Tuning a minibinder against a bacterial ACT domain-containing protein

The target is a bacterial ACT domain-containing protein: MPTTTQLVITEQSKPGVLARVATVLGAAGVNIKAFSAAEGMSTAKIRKGTLRFVVADLECARVALKAAKIPFREEPALLLSLDNKPGALSEVAQHLKEAKINITSGYYTPSRQGGKAVVILTVSNTKKAMDILQEESLDVF

The starting design is a 77-residue minibinder: DSLLARIIEKAYSLAIDALAAGKPRTATLKDYTFEARVDGDVADVVVTRNGEVVMRMLVYFDKGRLKSSALIENEND

Co-folded model of the target and the binder:
């Protein structure tokens, strides 16, 4: 099934924050499958950035983050493996639009095998999106 | 200070160096090899160990904000 829960962490934007969160998860034996980081707005005196993690063992991650007193929230997400070619994501987006499902955020990273990309999408209805996309023969982690 | 965190920091730092230089950069940490390539405003870092990719990271600017994303390959790390 191409759905998962991502952990969303808003922290003070400074060097090493990503690595520190990764250290907390790694020390707890949590396998990180993917992540993204974005710096906060540059106009603030202390900027906050958003970190997103997809992990293999969600319960272990919850425990580790709580023990480290790192505030987090959880969002359902889709993990998709798409051809890294023009139009691949647009086809997915069109199917979701036809089903009246909004894409509220997303990020991607190329996989270790060229020609493919892993795309993580936050959508308005994850279960319905999953049902629709199963007919598209999409590979997932 | 976990090994994964050191790898993430090294890859990110190398990406920044490559973006600033506008050309490829390489580095090593233990038995990991880091290769950063630049295409426009995007740095693409591939981390390998024993000939296999263990992580791939993009570092880029989007609307004036520095962003990164990575896929970590969980084969036999």
């Amino acid at each position: 099934m191409p759905t998962t829960t991502q952990l969303v962490i808003t922290e003070q934007s400074k060097p090493g924050v990503l690595a520190r969160v990764a250290t907390v998860l790694g020390a707890a034996g949590v396998n990180i499958k993917a992540f993204s980081a974005a710096e906060g707005m540059s106009t603030a005196k202390i900027r906050k950035g958003t970190l997103r993690f997809v992990v293999a063992d969600l319960e272990c991650a919850r425990v580790a983050l709580k023990a480290a007193k790192i505030p987090f929230r959880e969002e359902p997400a889709l993990l998709l493996s798409l051809d890294n070619k023009p139009g691949a994501l647009s086809e997915v987006a069109q199917h979701l639009k036809e089903a009246k499902i909004n894409i509220t955020s997303g990020y991607y990273t190329p996989s270790r095998q060229g020609g493919k990309a892993v795309v993580i999408l936050t959508v308005s209805n994850t279960k319905k999106a999953m049902d629709i996309l199963q007919e598209e023969s999409l590979d997932v982690f | 200070d976990s090994l994964l965190a050191r790898i993430i920091e090294k890859a990110y730092s190398l990406a920044i160096d490559a973006l600033a230089a506008g050309k490829p950069r390489t580095a090593t940490l233990k038995d990991y090899t880091f290769e950063a390539r630049v295409d426009g405003d995007v740095a693409d870092v591939v981390v390998t160990r024993n000939g296999e990719v263990v992580m791939r990271m993009l570092v880029y600017f989007d609307k004036g904000r520095l962003k990164s994303s990575a896929l970590i390959e969980n084969e036999n790390d």

Every structure and outcome here was computed, with no binding measured in the lab.

The first trial, Y12K+K67Q+E75N, scored far above the starting design and became the template. On the binder's helix, Y12 had only grazed the target's E39, whereas K12 formed a salt bridge with it. N75 added a hydrogen bond to the backbone of target I32, and Q67 lay against target A38 as the lysine had. Either new polar contact could have contributed.

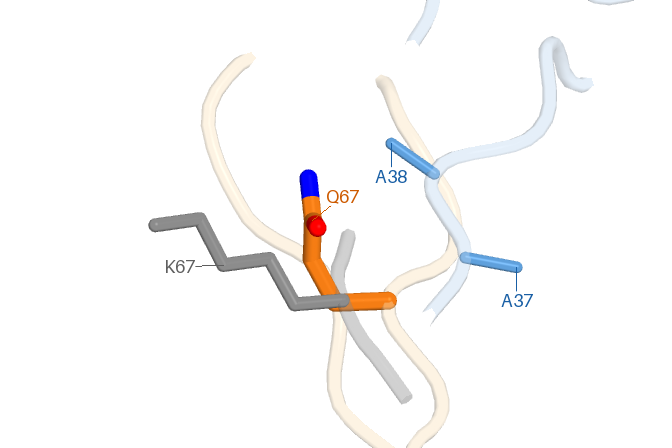
K67Q beside target A37 and A38, with the old side chain gray, the new one orange and target residues blue. In every panel, a dashed line is a polar contact in that particular model; a bond that most other predictions lack is treated as absent in the text.

With V46I+K63R+A70I, predicted affinity decreased sharply, and the complex could not be modelled reliably. A70 sat in the binder's fifth strand, which paired with a target strand, and touched target F35 through both backbone and side chain. A branched isoleucine may have crowded that spot, though the other mutations could also have mattered.

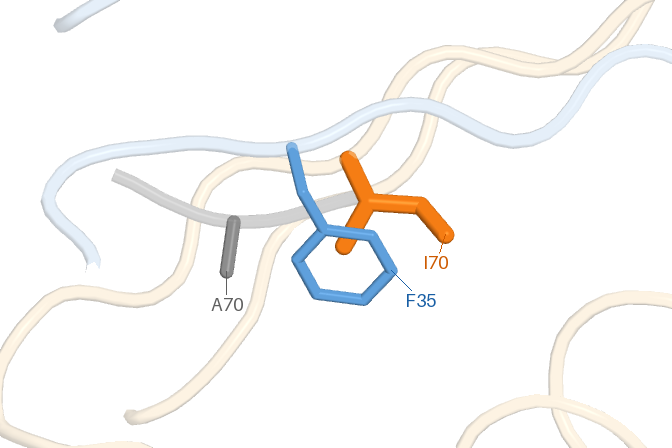
A70I next to target F35.

L58M+R65F+Q67E scored about level with the template. F65 spread over target residues 38 to 40 and 47 to 49, removing a positive charge near target R47 but also a hydrogen bond to the K48 backbone. M58 loosened the hold on target Y108 and P110, while E67 still met A38. Gains and losses may have cancelled.

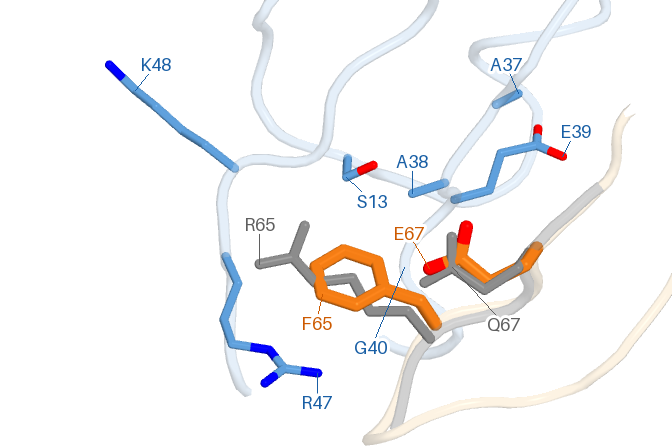
R65F and Q67E among target A38, E39, G40, R47 and K48.

D1S+L66F+I72M was a poorer predicted binder. S1 gave up a hydrogen bond to target T23, and F66 reached target M41. M72 kept the strand pairing with target K33 but no longer packed on F35, hinting that the compact isoleucine suited this hydrophobic patch better.

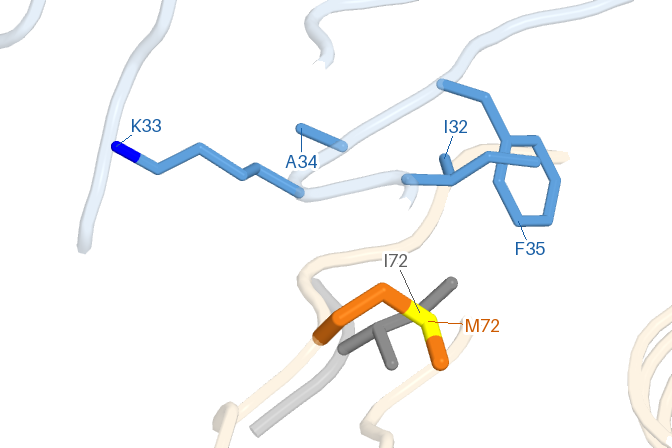
I72M alongside target I32, K33 and F35.

Predicted affinity hardly moved with D1E+F61Y+R65H. H65 hydrogen-bonded to target R47, Y61 let go of target M41, and E1 lost the bond to target T23. Neither lost contact seemed essential.

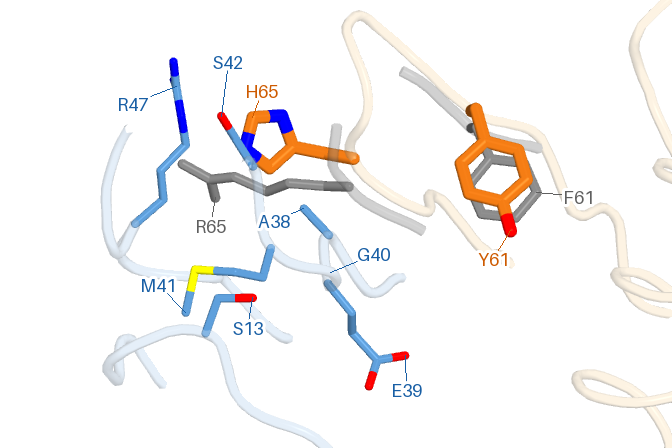
R65H and F61Y near target E39, M41 and R47.

Q67N+S68G+I72M scored far below the template. The shorter N67 only brushed target A38, and M72 again left target F35. G68 still paired with target A37, but glycine's flexibility tends to destabilize strands, which may have compounded the lost packing.

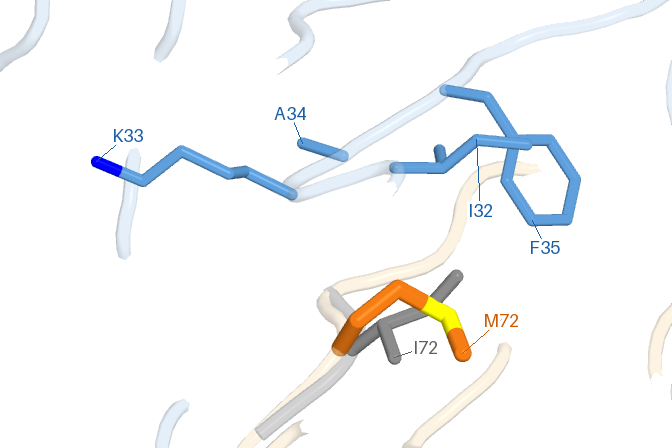
I72M with target I32, K33, A34 and F35.

Y32R+V42K+S68V increased predicted affinity and became the template. V68 kept the backbone bond to target A37 and added packing on target L18. Valine favors strands and suits greasy neighbors, so it plausibly helped. However, K42 also hydrogen-bonded to target Y108, and the binder's E35, R37 and D44 gained contacts with target R112. R32 made no lasting contact.

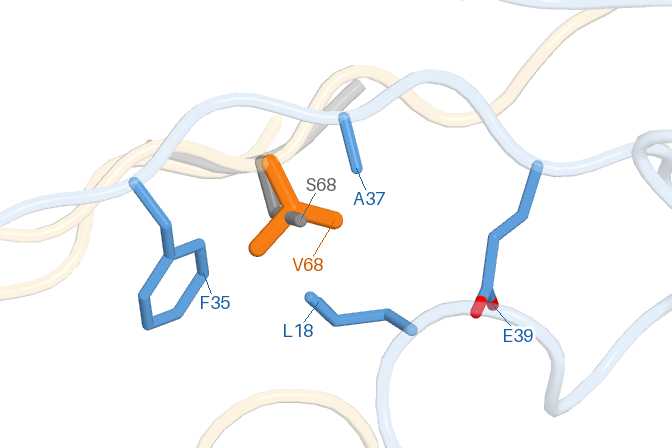
S68V amid target L18, F35 and A37.

S2N+L66S+L71I made little difference to predicted affinity. N2 bonded to the backbone of target T23, and I71 touched target T109 as well as V118, while the binder's K42 lost its bond to target Y108. S66 preserved the pairing with target E39, suggesting that the backbone mattered more there than the leucine side chain.

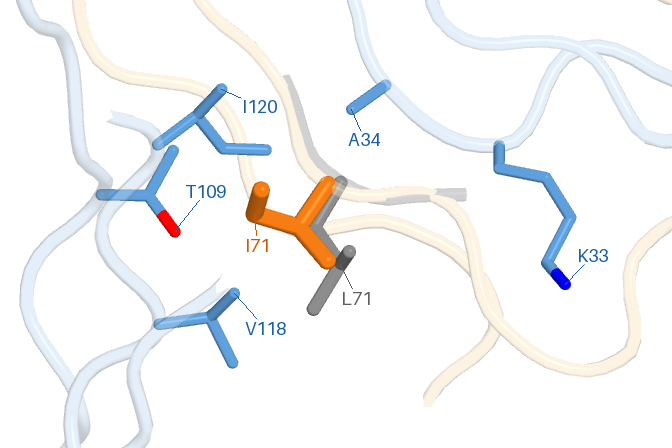
L71I near target T109 and V118.

S2T+D44Y+R65Y also scored roughly even with the template. T2 settled against target T23, G26 and A27, and Y65 lay on target S13, E39 and G40. Y44 exchanged a salt bridge with target R112 for packing on P110, and the binder's E35 lost its bridge too. The new packing may have compensated.

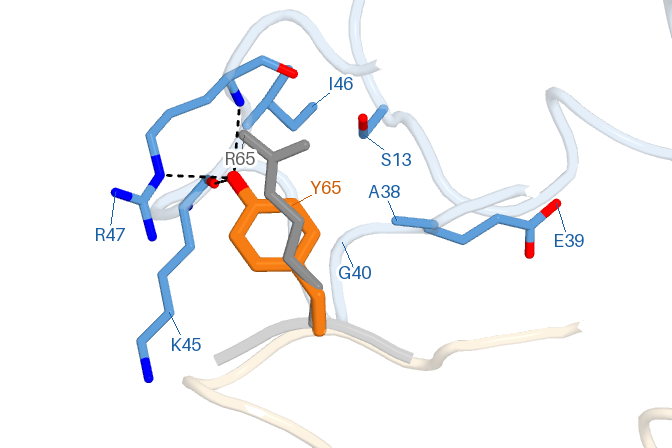
R65Y beside target S13, E39, G40 and R47.

V68G+A70V+L71G was a much poorer predicted binder, with no dependable bound arrangement. The glycines removed side chains that had touched target L18 and V118, while valine added bulk opposite target F35. All three lay in the pairing strand, so their effects could not be separated.

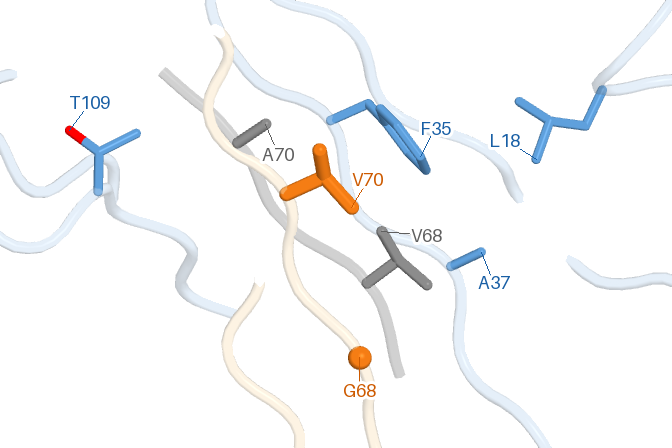
A70V and V68G by target L18, F35 and A37.

Predicted affinity decreased with E9D+E35M+L66F. The shorter D9 no longer reached target A19, and the neutral M35 lost both a salt bridge and a hydrogen bond to target R112. F66 again touched target M41. Since the E35 bridge had disappeared before without a net penalty, its loss was an uncertain explanation.

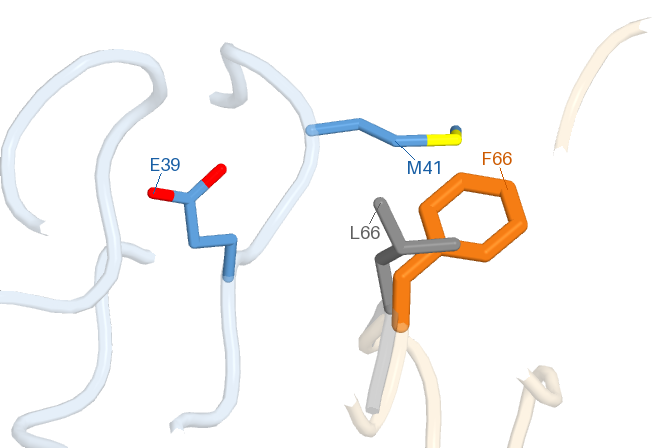
L66F next to target E39 and M41.

L58A+F61M+A70L scored well below the template. A58 retained little of leucine's packing on target Y108 and P110, while M61 still met target M41. L70 reached target L18, but the binder's A5 and I8 lost contact with target T23 and F35, respectively. The larger side chain may have nudged the helix away.

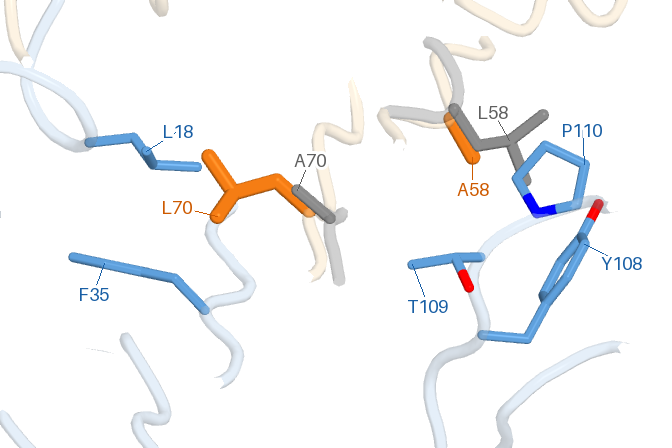
A70L and L58A with target L18, F35, Y108 and P110.

K42R+V46I+R56Y left predicted affinity essentially unchanged. R42 kept the bond to target Y108, and I46 packed on target R112 as valine had. Y56 lay along target P110 to R112, while the binder's E35 lost its bonds to R112. V46I was tolerated here, making it a less likely cause of the second trial's drop.

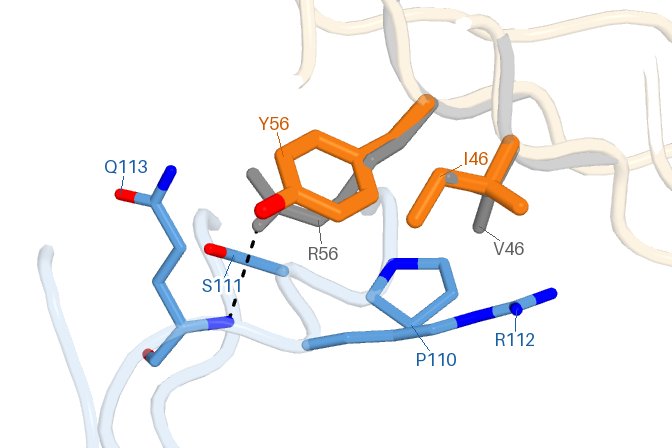
R56Y and V46I near target P110, S111 and R112.

L4M+M57S+S69D was a better predicted binder and became the template. D69 traded serine's bond to the target's Y108 backbone for one to target S36, still packing on Y107, and the binder's Q67 now bonded to S36 too. M4 and S57 only skimmed the target. The polar network around S36 was a plausible source of the gain, although no variant tested S69D alone.

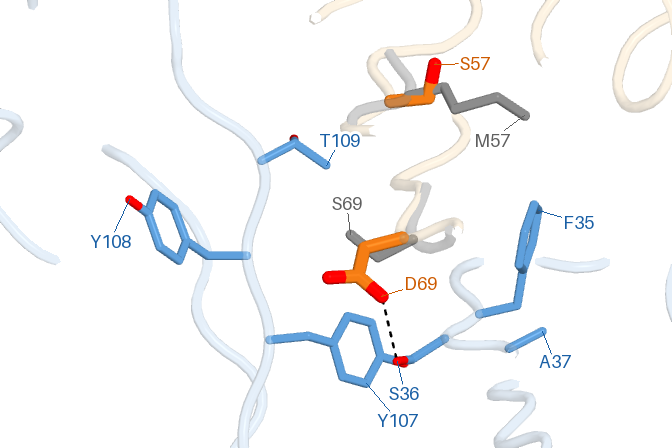
S69D and M57S around target F35, S36, Y107 and T109.

E35D+V46I+A70L scored below the new template. The shorter D35 lost the salt bridge to target R112, which I46 still touched. L70 stayed on target F35, but the binder's I72 lost its packing there, and D69 stopped packing on target S36. Extra bulk at position 70 may have unsettled its neighbors.

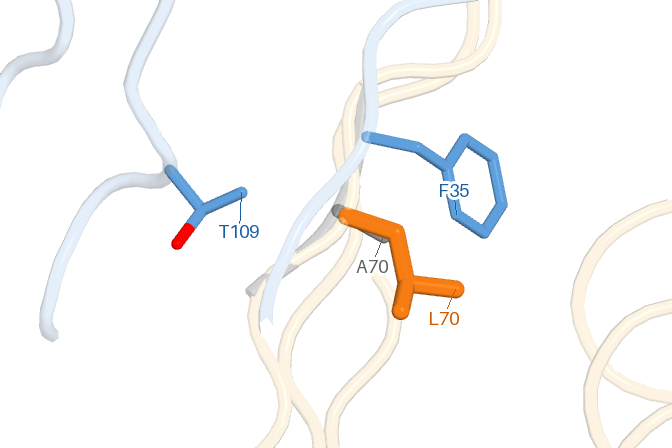
A70L beside target F35 and T109.

A70M+L71H+I72Y brought a large decrease in predicted affinity. The strand pairing survived, and H71 touched target T109 and V118, but Y72 lost contact with target F35. Crowding around F35 by M70 and Y72, or a polar histidine against the nonpolar V118, could have been responsible.

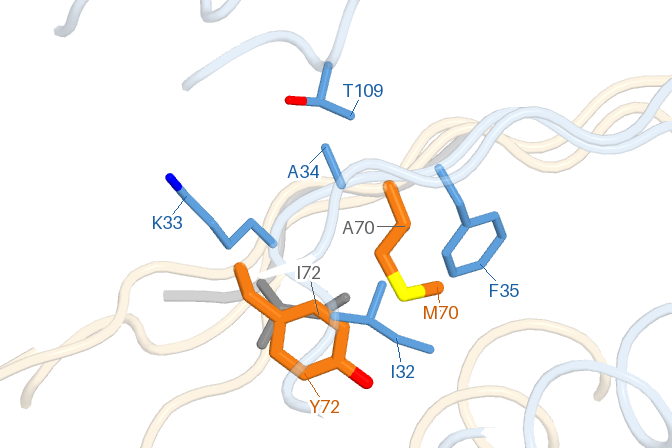
A70M and I72Y against target I32, K33 and F35.

A5Y+E9D+R65I was a poorer predicted binder. Y5 met target A19 instead of A22 and T23, D9 again lost target A19, and I65 kept only target A38. The binder's V68 also came off target L18. A tyrosine may have been too large for the place where alanine had let the helices sit close.

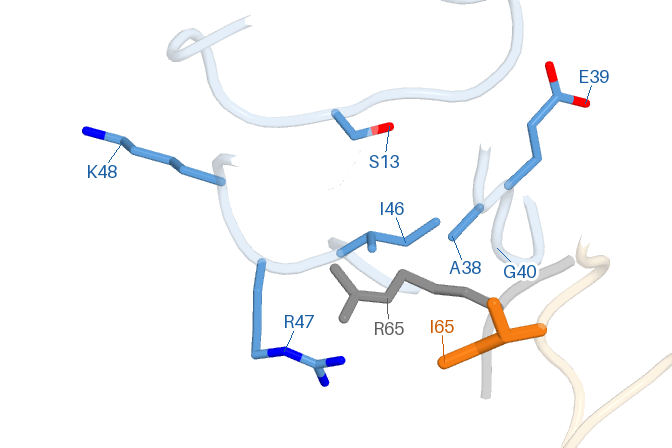
R65I among target A38, E39, R47 and K48.

R56N+G64V+L66A scored far below the template and yielded no trustworthy complex. R56 and G64 had only light contact with the target, and position 66 had tolerated serine, so the contacts did not explain the drop. Valine may have strained the loop before the pairing strand, where glycine allowed unusual backbone angles.

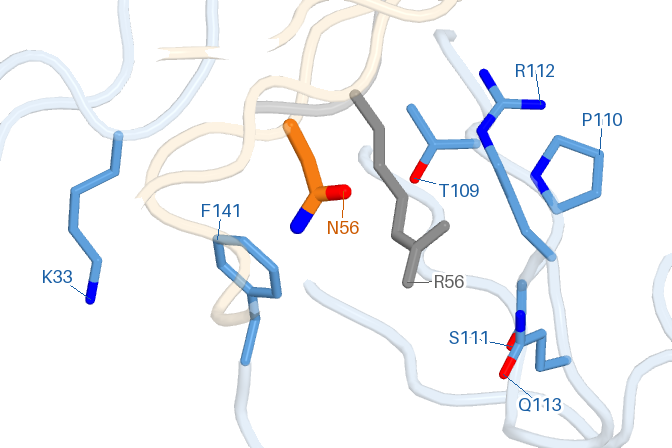
R56N near target T109, P110, S111 and R112.

The best design combined Y12K+K67Q+E75N, Y32R+V42K+S68V and L4M+M57S+S69D. It scored far above the start, with a confidently predicted interface.

Its sequence was: DSLMARIIEKAKSLAIDALAAGKPRTATLKDRTFEARVDGDKADVVVTRNGEVVMRSLVYFDKGRLQVDALIENNND

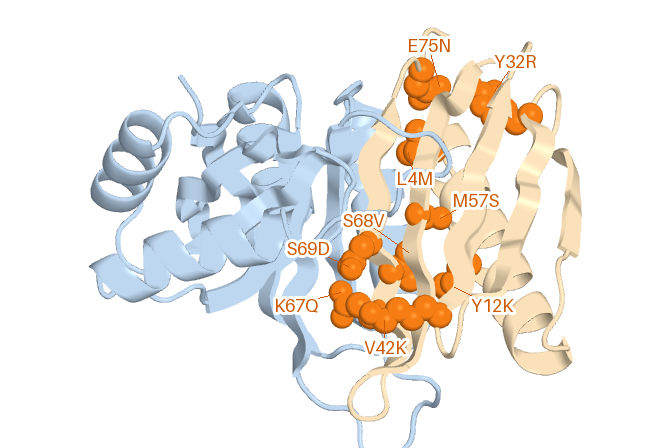
The whole final complex, with the target pale blue, the binder pale orange and side chains that differ from the start as orange spheres.

Although mutations were always tested in groups, the predictions favor a consistent pattern. Binder positions 66, 68, 70 and 72 should form a strand paired with target E39, A37, F35 and K33. Valine at 68, alanine at 70 and isoleucine at 72, joined by I8 from the helix, suit the hydrophobic patch around target L18 and F35. Polar Q67 and D69 suit target S36, and an aliphatic residue at 71 suits target V118. On the binder's helix, the predictions favor a small residue at 5, glutamate over aspartate at 9, and lysine at 12 facing target E39.

The edges look more forgiving: binder positions 2 and 65 accepted varied side chains, and target R112 could be met by acidic groups or by packing. The changes to avoid, each seen only in lower-scoring designs, are anything larger than alanine at 70, glycine in the pairing strand, methionine or tyrosine at 72, phenylalanine at 66 and, more tentatively, replacing the binder's G64.